# A nanobody against a bacterial RsbU N-terminal domain protein

The nanobody covered a largely helical surface on its target, a bacterial protein containing the N-terminal domain of the phosphoserine phosphatase RsbU. One helix presented a tyrosine and a row of acidic side chains, which continued into a loop, while another offered lysines. All the structures and binding outcomes described here were computed, and none was measured in an experiment.

Target sequence: MEKTGLCYEYVDLLRDYLESPEELDLYNASLLGKEFIRKGIGPEDIIEMHYKSIRKIFEEICPADEKDAFLKSFRILLEVMMAYGMAYKHYLDSVVPGSGR

Starting nanobody: QVQLQESGGGLVQAGGSLRLSCAASGSTSGINAMGWYRQAPGKEREFVAGILDIGFTDYADSVKGRFTISRDNDTVYLQMNSLKPEDTAVYYCAAAVRVRRRGREYEDYWGQGTQVTVSS

The two are predicted to dock like this:
């Protein structure tokens, strides 16, 4: 599976949210979190990509309120990782036959 | 609309080097990523290297340390060193362009391909 495609989707999502936060951005973050687990991309790769992305984006936009910009970027990461965790739990429930029922 | 034109392919002996170029034209301001794929006879097209508009690069494991992708405006380069016969393939340039703001759809554009042949 090619990582480049999911990488630029994540970068664009960060740019969208930092420019003008919208609920659609959070929804798209959740969809991306599910795609990451489905494509076998681990949390360590997502976090590294997030770090590299915000370093570069902040150089590009030079945000006037750095605290606000950081919290916005973190909000996207949080949404992705929450969706990742829920999807992982769903996989565990589906591959572990009804033991304990 | 984005048009991609590859160049720089050819015949080279094993251990040699080649540099591929891909010039993008048309509506290039929206290109999020450019990259190289290759297809050997009888095999599926595979990813080789990619570069994002923010400068982030990625490589297939089989070419790491030997190939280097770089970008200058709308032209992307692939420096291929220490070439092996198994690198023989048609190399395709690709670009990804976002279809709409806040959308998750990306349109892929492909070049016509350039032949790289590595003789032993």
């Amino acid at each position: 599976m090619e990582k480049t495609g999911l990488c630029y989707e994540y970068v664009d999502l960060l740019r969208d949210y930092l420019e003008s936060p919208e609920e659609l951005d959070l929804y798209n973050a959740s969809l991306l979190g599910k795609e990451f687990i489905r494509k076998g991309i681990g949390p360590e790769d997502i976090i590294e990509m997030h770090y590299k992305s915000i370093r570069k984006i902040f150089e590009e936009i030079c945000p006037a309120d750095e605290k606000d910009a950081f919290l916005k970027s973190f909000r996207i990461l949080l949404e992705v990782m929450m969706a990742y965790g829920m999807a992982y739990k769903h996989y565990l429930d589906s591959v572990v036959p009804g033991s304990g029922r | 609309q984005v048009q991609l034109q590859e160049s720089g392919g050819g015949l080279v002996q094993a251990g040699g080097s080649l540099r591929l170029s891909c010039a993008a034209s048309g509506s290039t301001s929206g290109i999020n990523a450019m990259g190289w794929y290759r297809q050997a006879p009888g095999k599926e097209r595979e990813f080789v290297a990619g570069i994002l508009d923010i400068g982030f690069t990625d490589y297939a494991d089989s070419v790491k340390g030997r190939f280097t992708i770089s970008r200058d405006n709308d032209t992307v380069y692939l420096q291929m060193n220490s070439l092996k016969p198994e690198d023989t393939a048609v190399y395709y340039c690709a670009a990804a362009v976002r279809v709409r703001r806040r959308g998750r759809e990306y349109e892929d554009y492909w070049g016509q391909g350039t032949q790289v042949t590595v003789s032993s």

In the starting model, the binder's Asn32, Ala33, Leu52, Ala96 and Tyr106 surrounded target Tyr8. The CDR3 arginines at 98, 101, 102 and 104 paired with the target's acidic residues, while Ile54 and Phe56 of CDR2 rested against target Lys56 and Lys52, respectively. Each variant was made from the parent sequence, meaning the best design up to that point, and was compared with it.

## 1. Asn32→His and Arg104→Trp

With Asn32→His and Arg104→Trp, predicted binding was reduced. His32 in CDR1 kept the hydrogen bond to target Asp12 but left target Tyr8. Trp104 lay against the target's Glu9, Asn28 and Leu32, without arginine's salt bridge to Glu9. New salt bridges from the binder's Arg98 and Arg101 apparently did not compensate, and either replacement could have been responsible.

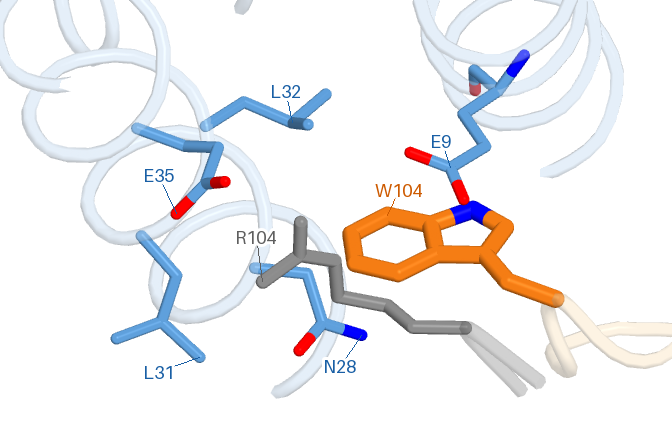
Arg104→Trp near target Glu9, Asn28 and Leu32, with the old side chain in gray, the new one in orange and target residues in blue. Throughout, dashed lines are the polar contacts of just the one model drawn; the text follows the consensus of the predictions, so the two can differ.

## 2. Tyr106→Asp

Tyr106→Asp produced a large predicted loss. This CDR3 tyrosine had lain against the target's Tyr8 and Glu9 and hydrogen-bonded to its Asp12. The variant could not be placed reliably on the target, plausibly because aspartate removed the ring and brought a negative charge to an acidic patch.

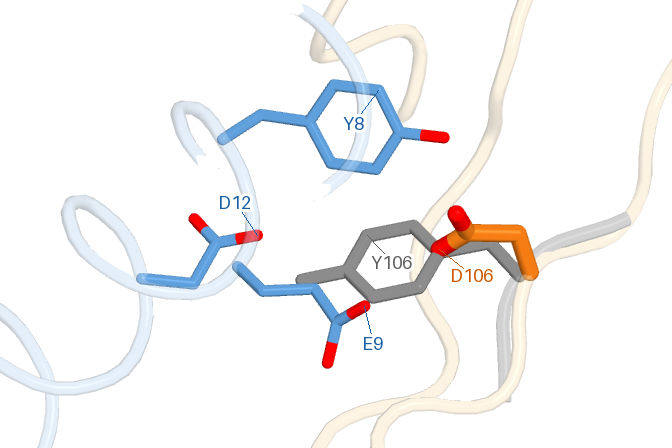
Tyr106→Asp laid onto the parent's pose, beside target Tyr8, Glu9 and Asp12.

## 3. Gly30→Ser, Asn32→Ser, Arg101→Ser and Tyr106→Arg

The combination of Gly30→Ser, Asn32→Ser, Arg101→Ser and Tyr106→Arg came out far behind in the prediction. No dependable binding arrangement emerged. Gly30 had made no consistent contact, but Asn32 and Tyr106 had both engaged target Tyr8 and Asp12, and Arg101 had paired with target Glu19. With so much disturbed together, the loss could not be traced to one position.

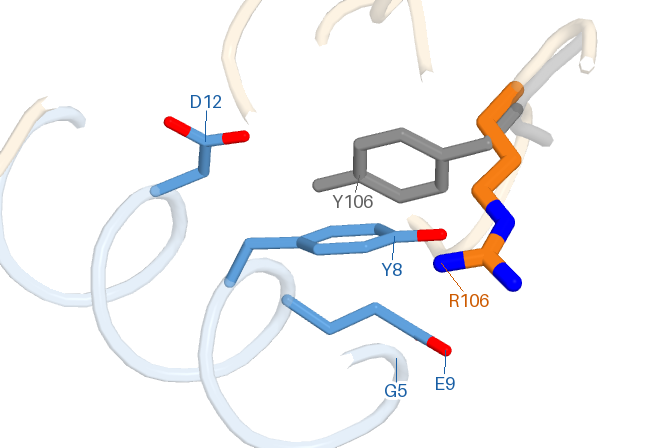
Tyr106→Arg superimposed on the parent's pose, with target Gly5, Tyr8, Glu9 and Asp12.

## 4. Tyr106→Pro

Computed binding went down sharply with Tyr106→Pro, and the binder's position became uncertain. Proline could supply neither the aromatic face against target Tyr8 nor the hydroxyl for target Asp12, and it may also have distorted CDR3. Since proline is neutral, charge repulsion was evidently not needed for a large loss here.

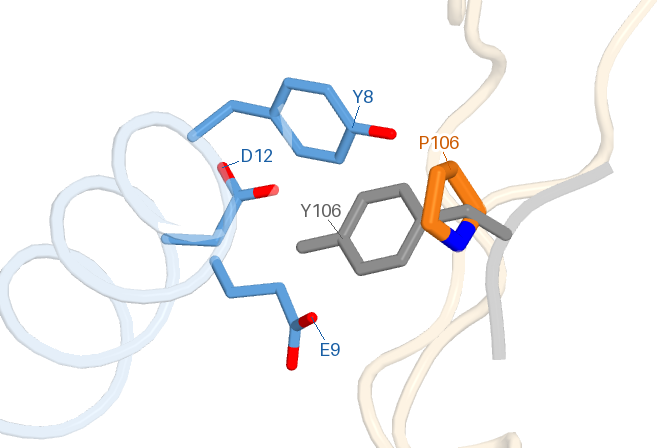
Tyr106→Pro overlaid on the parent's pose, near target Tyr8, Glu9 and Asp12.

## 5. Asn32→His, Phe56→Tyr, Arg101→Thr and Arg104→Gln

Together, Asn32→His, Phe56→Tyr, Arg101→Thr and Arg104→Gln greatly reduced predicted binding. The modelled complex was too uncertain for its contacts to be read. The two arginines had formed salt bridges with target Glu19 and Glu9, so lost charge pairing was a reasonable suspect, although the replacements at 32 and 56 could not be judged separately.

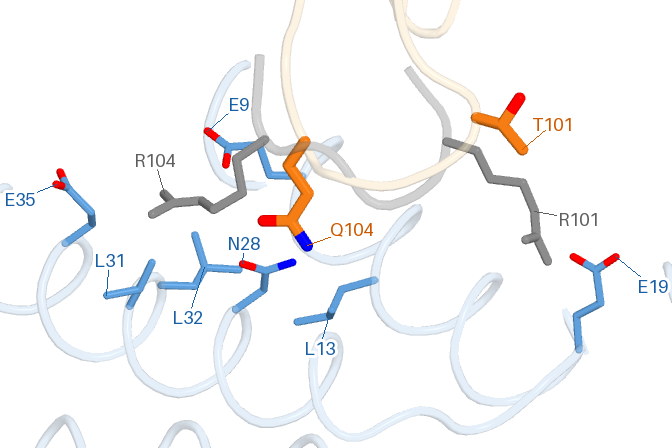
Arg104→Gln and Arg101→Thr laid onto the parent's pose, with target residues including Glu9, Glu19 and Asn28.

## 6. Phe56→Tyr

On its own, Phe56→Tyr improved predicted binding. Phenylalanine had touched only target Lys52, whereas tyrosine also reached the target's Cys7, Glu48 and Met49, and the binder's Ile54 gained contact with that same lysine. A ring with a polar tip seemed to suit this mixed nonpolar and charged surface. The variant became the parent sequence.

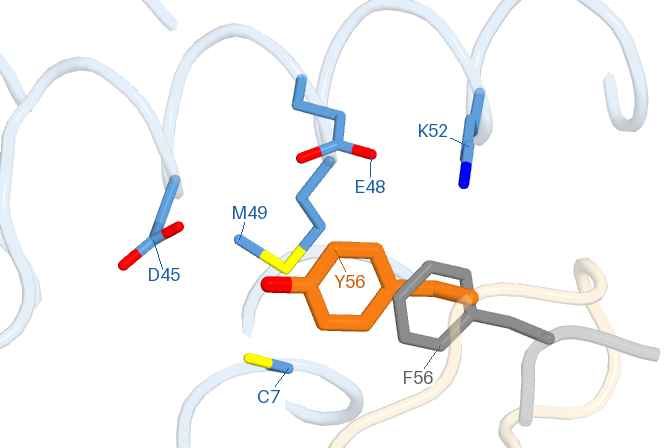
Phe56→Tyr among target Cys7, Glu48, Met49 and Lys52.

## 7. Arg102→Asn

Arg102→Asn came out behind in the prediction. Arginine had hydrogen-bonded to the target backbone at Asp16 and Ser20 and formed salt bridges with target Glu22 and Asp25. Asparagine only grazed Asp16, which suggested that this acidic site called for length, positive charge or both.

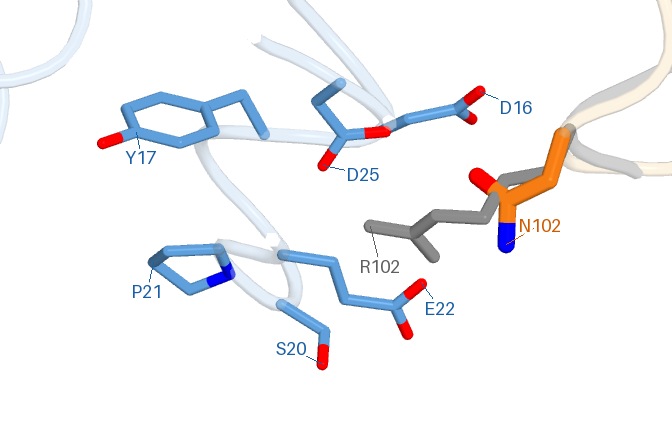
Arg102→Asn beside target Asp16, Ser20, Glu22 and Asp25.

## 8. Arg102→Ser and Arg104→Gly

A large predicted loss followed Arg102→Ser and Arg104→Gly, and the model gave no trustworthy placement. The pair removed both the side chain that reached target Glu22 and Asp25 and the one that paired with target Glu9. The drop exceeded that in variant 7, consistent with both arginines contributing, though glycine might also have loosened the loop.

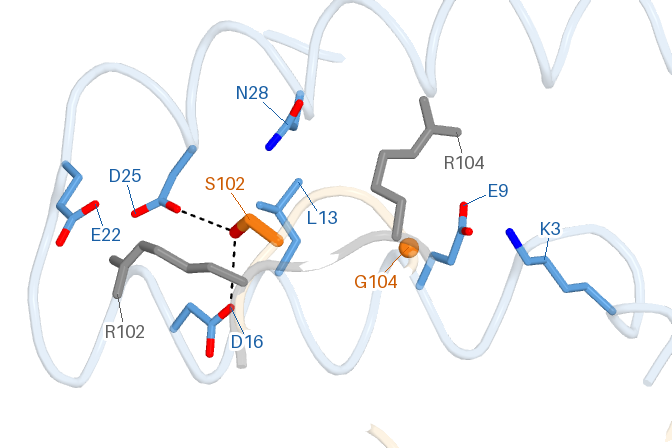
Arg102→Ser and Arg104→Gly superimposed on the parent's pose, near target Glu9, Asp16, Glu22 and Asp25.

## 9. Ile54→Phe

With Ile54→Phe, computed binding went down. Isoleucine had fitted against the target's Val11, Lys52, Ser53 and Lys56. Phenylalanine, although larger, retained only Val11 and Lys56, and the binder's Tyr56 lost touch with target Glu48. The flat ring probably matched this site less well than a compact, branched side chain.

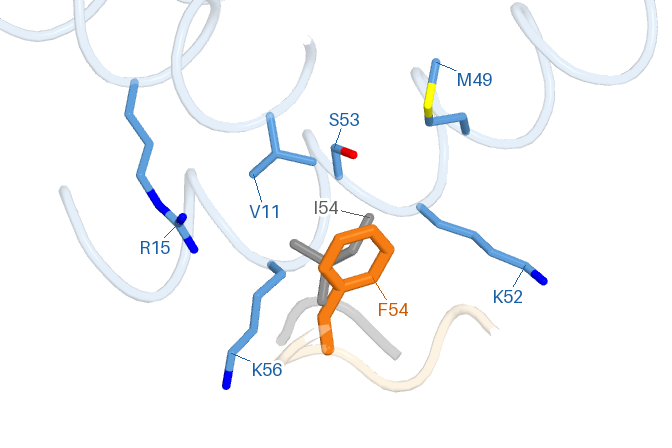
Ile54→Phe with target Val11, Lys52, Ser53 and Lys56.

## 10. Leu52→Arg

Predicted binding was much reduced by Leu52→Arg. This CDR2 leucine had sat against target Cys7 and Tyr8. Arginine stayed on Tyr8, hydrogen-bonded to its backbone and formed a salt bridge with target Asp12, but it also approached the like charge of target Arg15. The binder shifted, its Asn32 let go of Tyr8 and Asp12, and its framework Tyr37 lost a hydrogen bond to target Met1. The new polar contacts appeared to cost more in rearrangement than they returned.

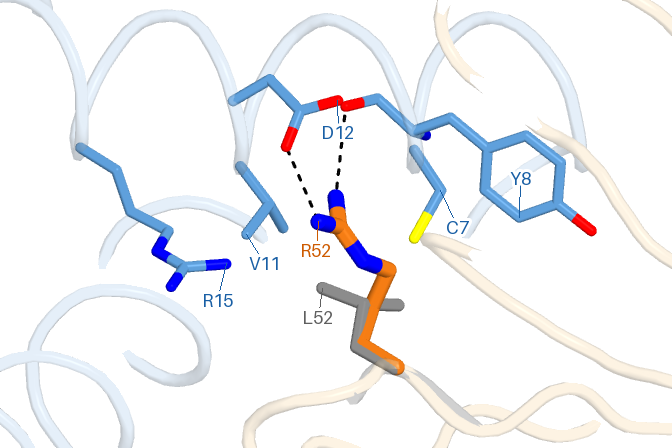
Leu52→Arg, with the old binder laid onto the new pose, near target Cys7, Tyr8, Asp12 and Arg15.

## 11. Ile54→Met

Ile54→Met gave a predicted loss. Methionine touched the same target residues as isoleucine (Val11, Lys52, Ser53 and Lys56), and only the contact between binder Tyr56 and target Glu48 disappeared. The contacts therefore explained little, although this result and the one for phenylalanine both fitted a preference for a β-branched side chain.

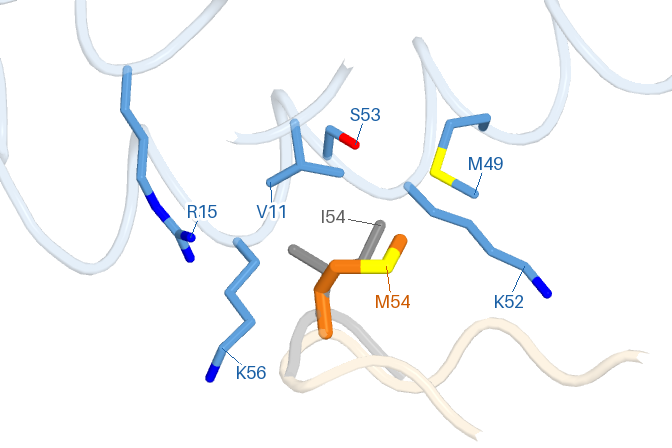
Ile54→Met beside target Val11, Lys52, Ser53 and Lys56.

## 12. Leu52→Ile and Ala96→Met

The variant carrying Leu52→Ile and Ala96→Met came out behind in the prediction. Ile52 still met target Cys7 and Tyr8, and Met96 in CDR3 kept Tyr8 while adding target Met1. Binder Tyr56 again parted from target Glu48, but nothing in the contacts clearly accounted for the loss or assigned it to either replacement.

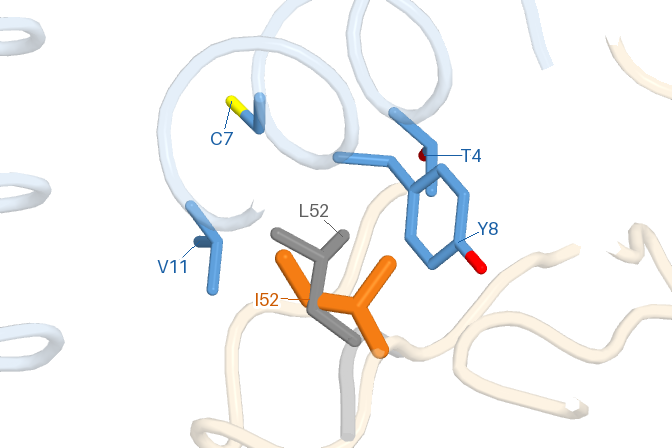
Leu52→Ile near target Thr4, Cys7, Tyr8 and Val11.

## 13. Asn32→Arg and Arg102→Lys

Computed binding went up with Asn32→Arg and Arg102→Lys. Arg32 stayed against target Tyr8 and exchanged the hydrogen bond to target Asp12 for a salt bridge, despite lying near target Arg15. Lys102 preserved the salt bridges to target Glu22 and Asp25, and its own backbone gained hydrogen bonds to target Asp16 and Asn28. CDR2 gave up some packing, including that of Tyr56 against target Glu48 and Met49. Better pairing along the acidic surface may have outweighed this, but neither replacement could be credited alone. Both entered the parent sequence.

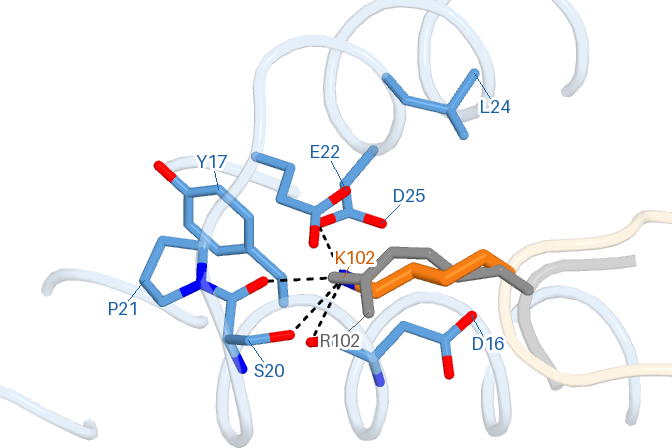
Arg102→Lys among target Asp16, Ser20, Glu22 and Asp25.

## 14. Tyr56→Arg and Lys102→Arg

Pairing Tyr56→Arg with the reversion Lys102→Arg reduced predicted binding. Arg56 reached target Cys7 and formed a salt bridge with target Asp45, but abandoned target Lys52, where tyrosine had both packed and hydrogen-bonded to the backbone. Arg102 kept the salt bridge to target Asp25 but not the one to Glu22. Either position could have contributed, so the result did not establish lysine as better than arginine at 102.

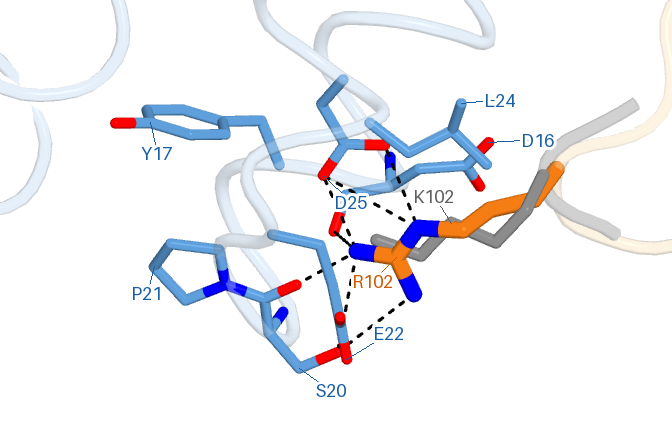
Lys102→Arg with target Asp16, Ser20, Glu22 and Asp25.

## 15. Tyr106→His

Tyr106→His fell behind the parent sequence in the prediction. Histidine still lay against target Tyr8 and now hydrogen-bonded to it, but the contacts with target Glu9 and Asp12 were gone. The penalty was milder than aspartate or proline had incurred in the starting design, suggesting that a smaller aromatic ring did part of tyrosine's job.

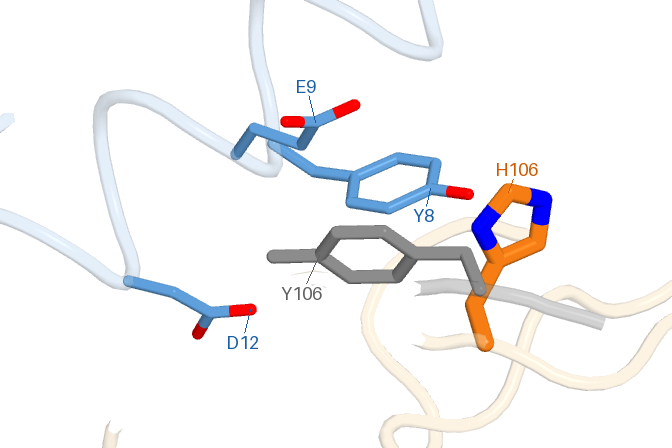
Tyr106→His beside target Tyr8, Glu9 and Asp12.

## 16. Leu52→Arg and Lys102→Tyr

Leu52→Arg with Lys102→Tyr sent computed binding far down. The binder's location on the target was left in doubt. Arginine at 52, in place of the leucine against target Tyr8, had already been costly alone, and tyrosine at 102 lacked the charge that had paired with target Glu22 and Asp25. Both plausibly did harm.

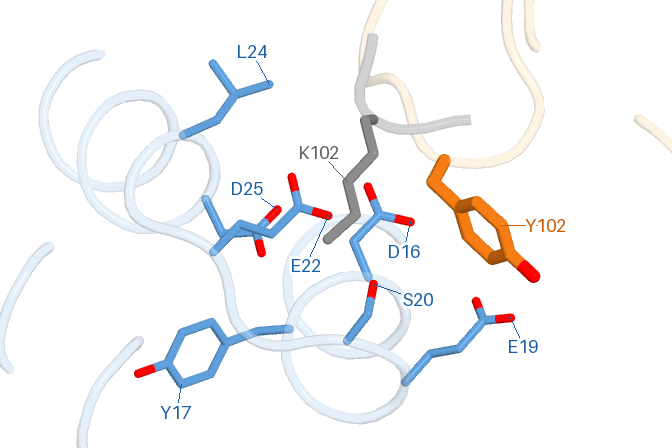
Lys102→Tyr overlaid on the parent's pose, near target Asp16, Ser20, Glu22 and Asp25.

## 17. Arg32→His, Leu52→Phe, Arg104→Val and Tyr106→Phe

The set of Arg32→His, Leu52→Phe, Arg104→Val and Tyr106→Phe brought a large predicted loss and no well-defined complex. It reshaped the cluster around target Tyr8, removed the charge and the hydroxyl that had engaged target Asp12, and took away the salt-bridge partner of target Glu9. Whether phenylalanine alone would have served at 106 remained unknown.

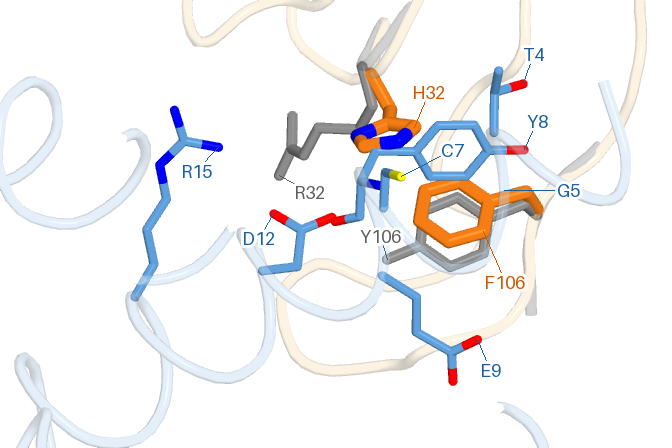
Arg32→His and Tyr106→Phe laid onto the parent's pose, with target Tyr8, Glu9, Asp12 and Arg15.

## 18. Ile51→Arg, Ile54→Val, Ala96→Val and Asp108→Glu

With Ile51→Arg, Ile54→Val, Ala96→Val and Asp108→Glu, the design came out ahead in the prediction. Val96 kept target Tyr8 and added target Met1, while Glu108 hydrogen-bonded to the Met1 backbone, where aspartate had merely brushed Tyr8. Val54 held the same target contacts as isoleucine (Val11, Ser53 and Lys56), and Arg51 only skimmed target Leu6.

The binder also shifted. Its Ala33 moved from Tyr8 to Met1, its framework Phe47 met target Thr4 and Leu6, and its Lys102 released target Glu22. Fuller coverage of the target's N-terminal segment was a likely source of the gain, though no replacement was isolated. All four passed into the parent sequence.

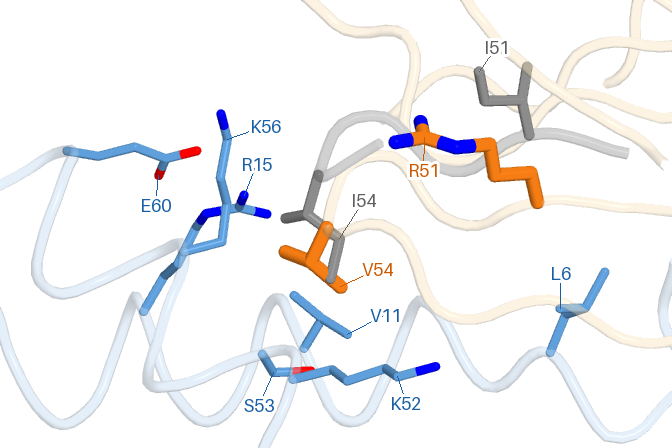
Ile54→Val and Ile51→Arg near target Leu6, Val11, Ser53 and Lys56.

## 19. Leu52→Trp, Tyr56→Ile, Thr57→Gly and Arg104→His

Predicted binding dropped steeply with Leu52→Trp, Tyr56→Ile, Thr57→Gly and Arg104→His. Trp52 kept target Cys7 and reached Thr4, but lost leucine's contacts with the target's Leu6, Tyr8 and Met49. Ile56 retained only target Lys52, Gly57 lost a glancing contact with Leu6, and binder Phe47 came away from Thr4 and Leu6. His104 engaged target Asn28 as arginine had, so the contacts pointed toward CDR2 without singling out a replacement.

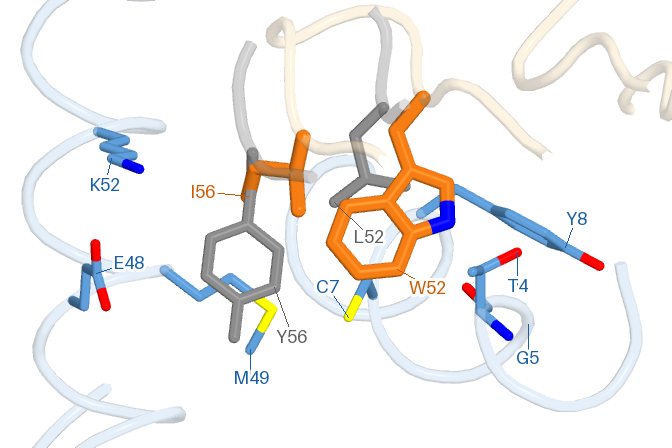
Leu52→Trp and Tyr56→Ile among target Thr4, Cys7, Tyr8, Met49 and Lys52.

## The best design and what the predictions favored

Variant 18 was the best design overall, with predicted binding far above that of the start. It carried Asn32→Arg, Ile51→Arg, Ile54→Val, Phe56→Tyr, Ala96→Val, Arg102→Lys and Asp108→Glu.

Final nanobody: QVQLQESGGGLVQAGGSLRLSCAASGSTSGIRAMGWYRQAPGKEREFVAGRLDVGYTDYADSVKGRFTISRDNDTVYLQMNSLKPEDTAVYYCAAVVRVRRKGREYEEYWGQGTQVTVSS

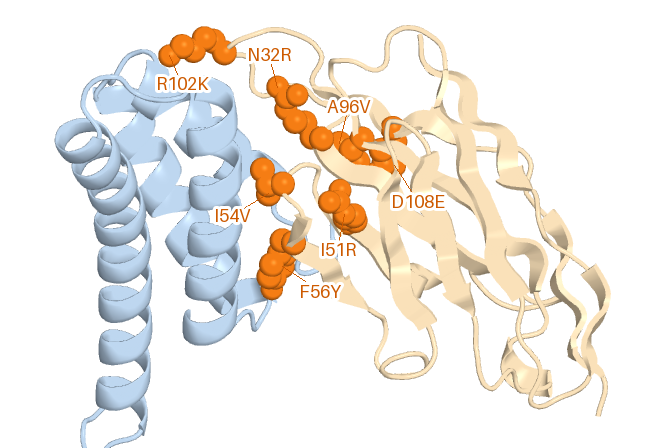
The whole final complex, with the target in pale blue, the binder in pale orange and the side chains that differ from the start as orange spheres.

Around target Tyr8 and Asp12, the predictions favored tyrosine at binder position 106, which supplied both a ring and a hydrogen bond, and the moderately sized, nonpolar leucine at 52. Every variant that altered either fell behind. Further along CDR2 they favored tyrosine at 56, the only replacement to give a predicted gain alone, and a compact β-branched residue at 54.

Along the target's acidic surface, they favored long, positively charged side chains. In the final model, binder Arg32 and Arg98 paired with target Asp12, Arg98 also with target Asp16, and Arg101 with target Glu19, while Lys102 hydrogen-bonded to the target backbone and Arg104 to target Asn28. Of these positions, only 102 was varied alone. Covering the target's Met1 through Leu6 with the binder's Val96, Glu108 and framework aromatics also appeared useful, on the evidence of one combined variant.

The predictions argued against losing the ring at binder position 106, placing arginine at 52, using phenylalanine or methionine at 54, and exchanging the basic residues of CDR3 for neutral ones. They also gave no reward to variants that gained a salt bridge at 52 or 56 while giving up existing packing.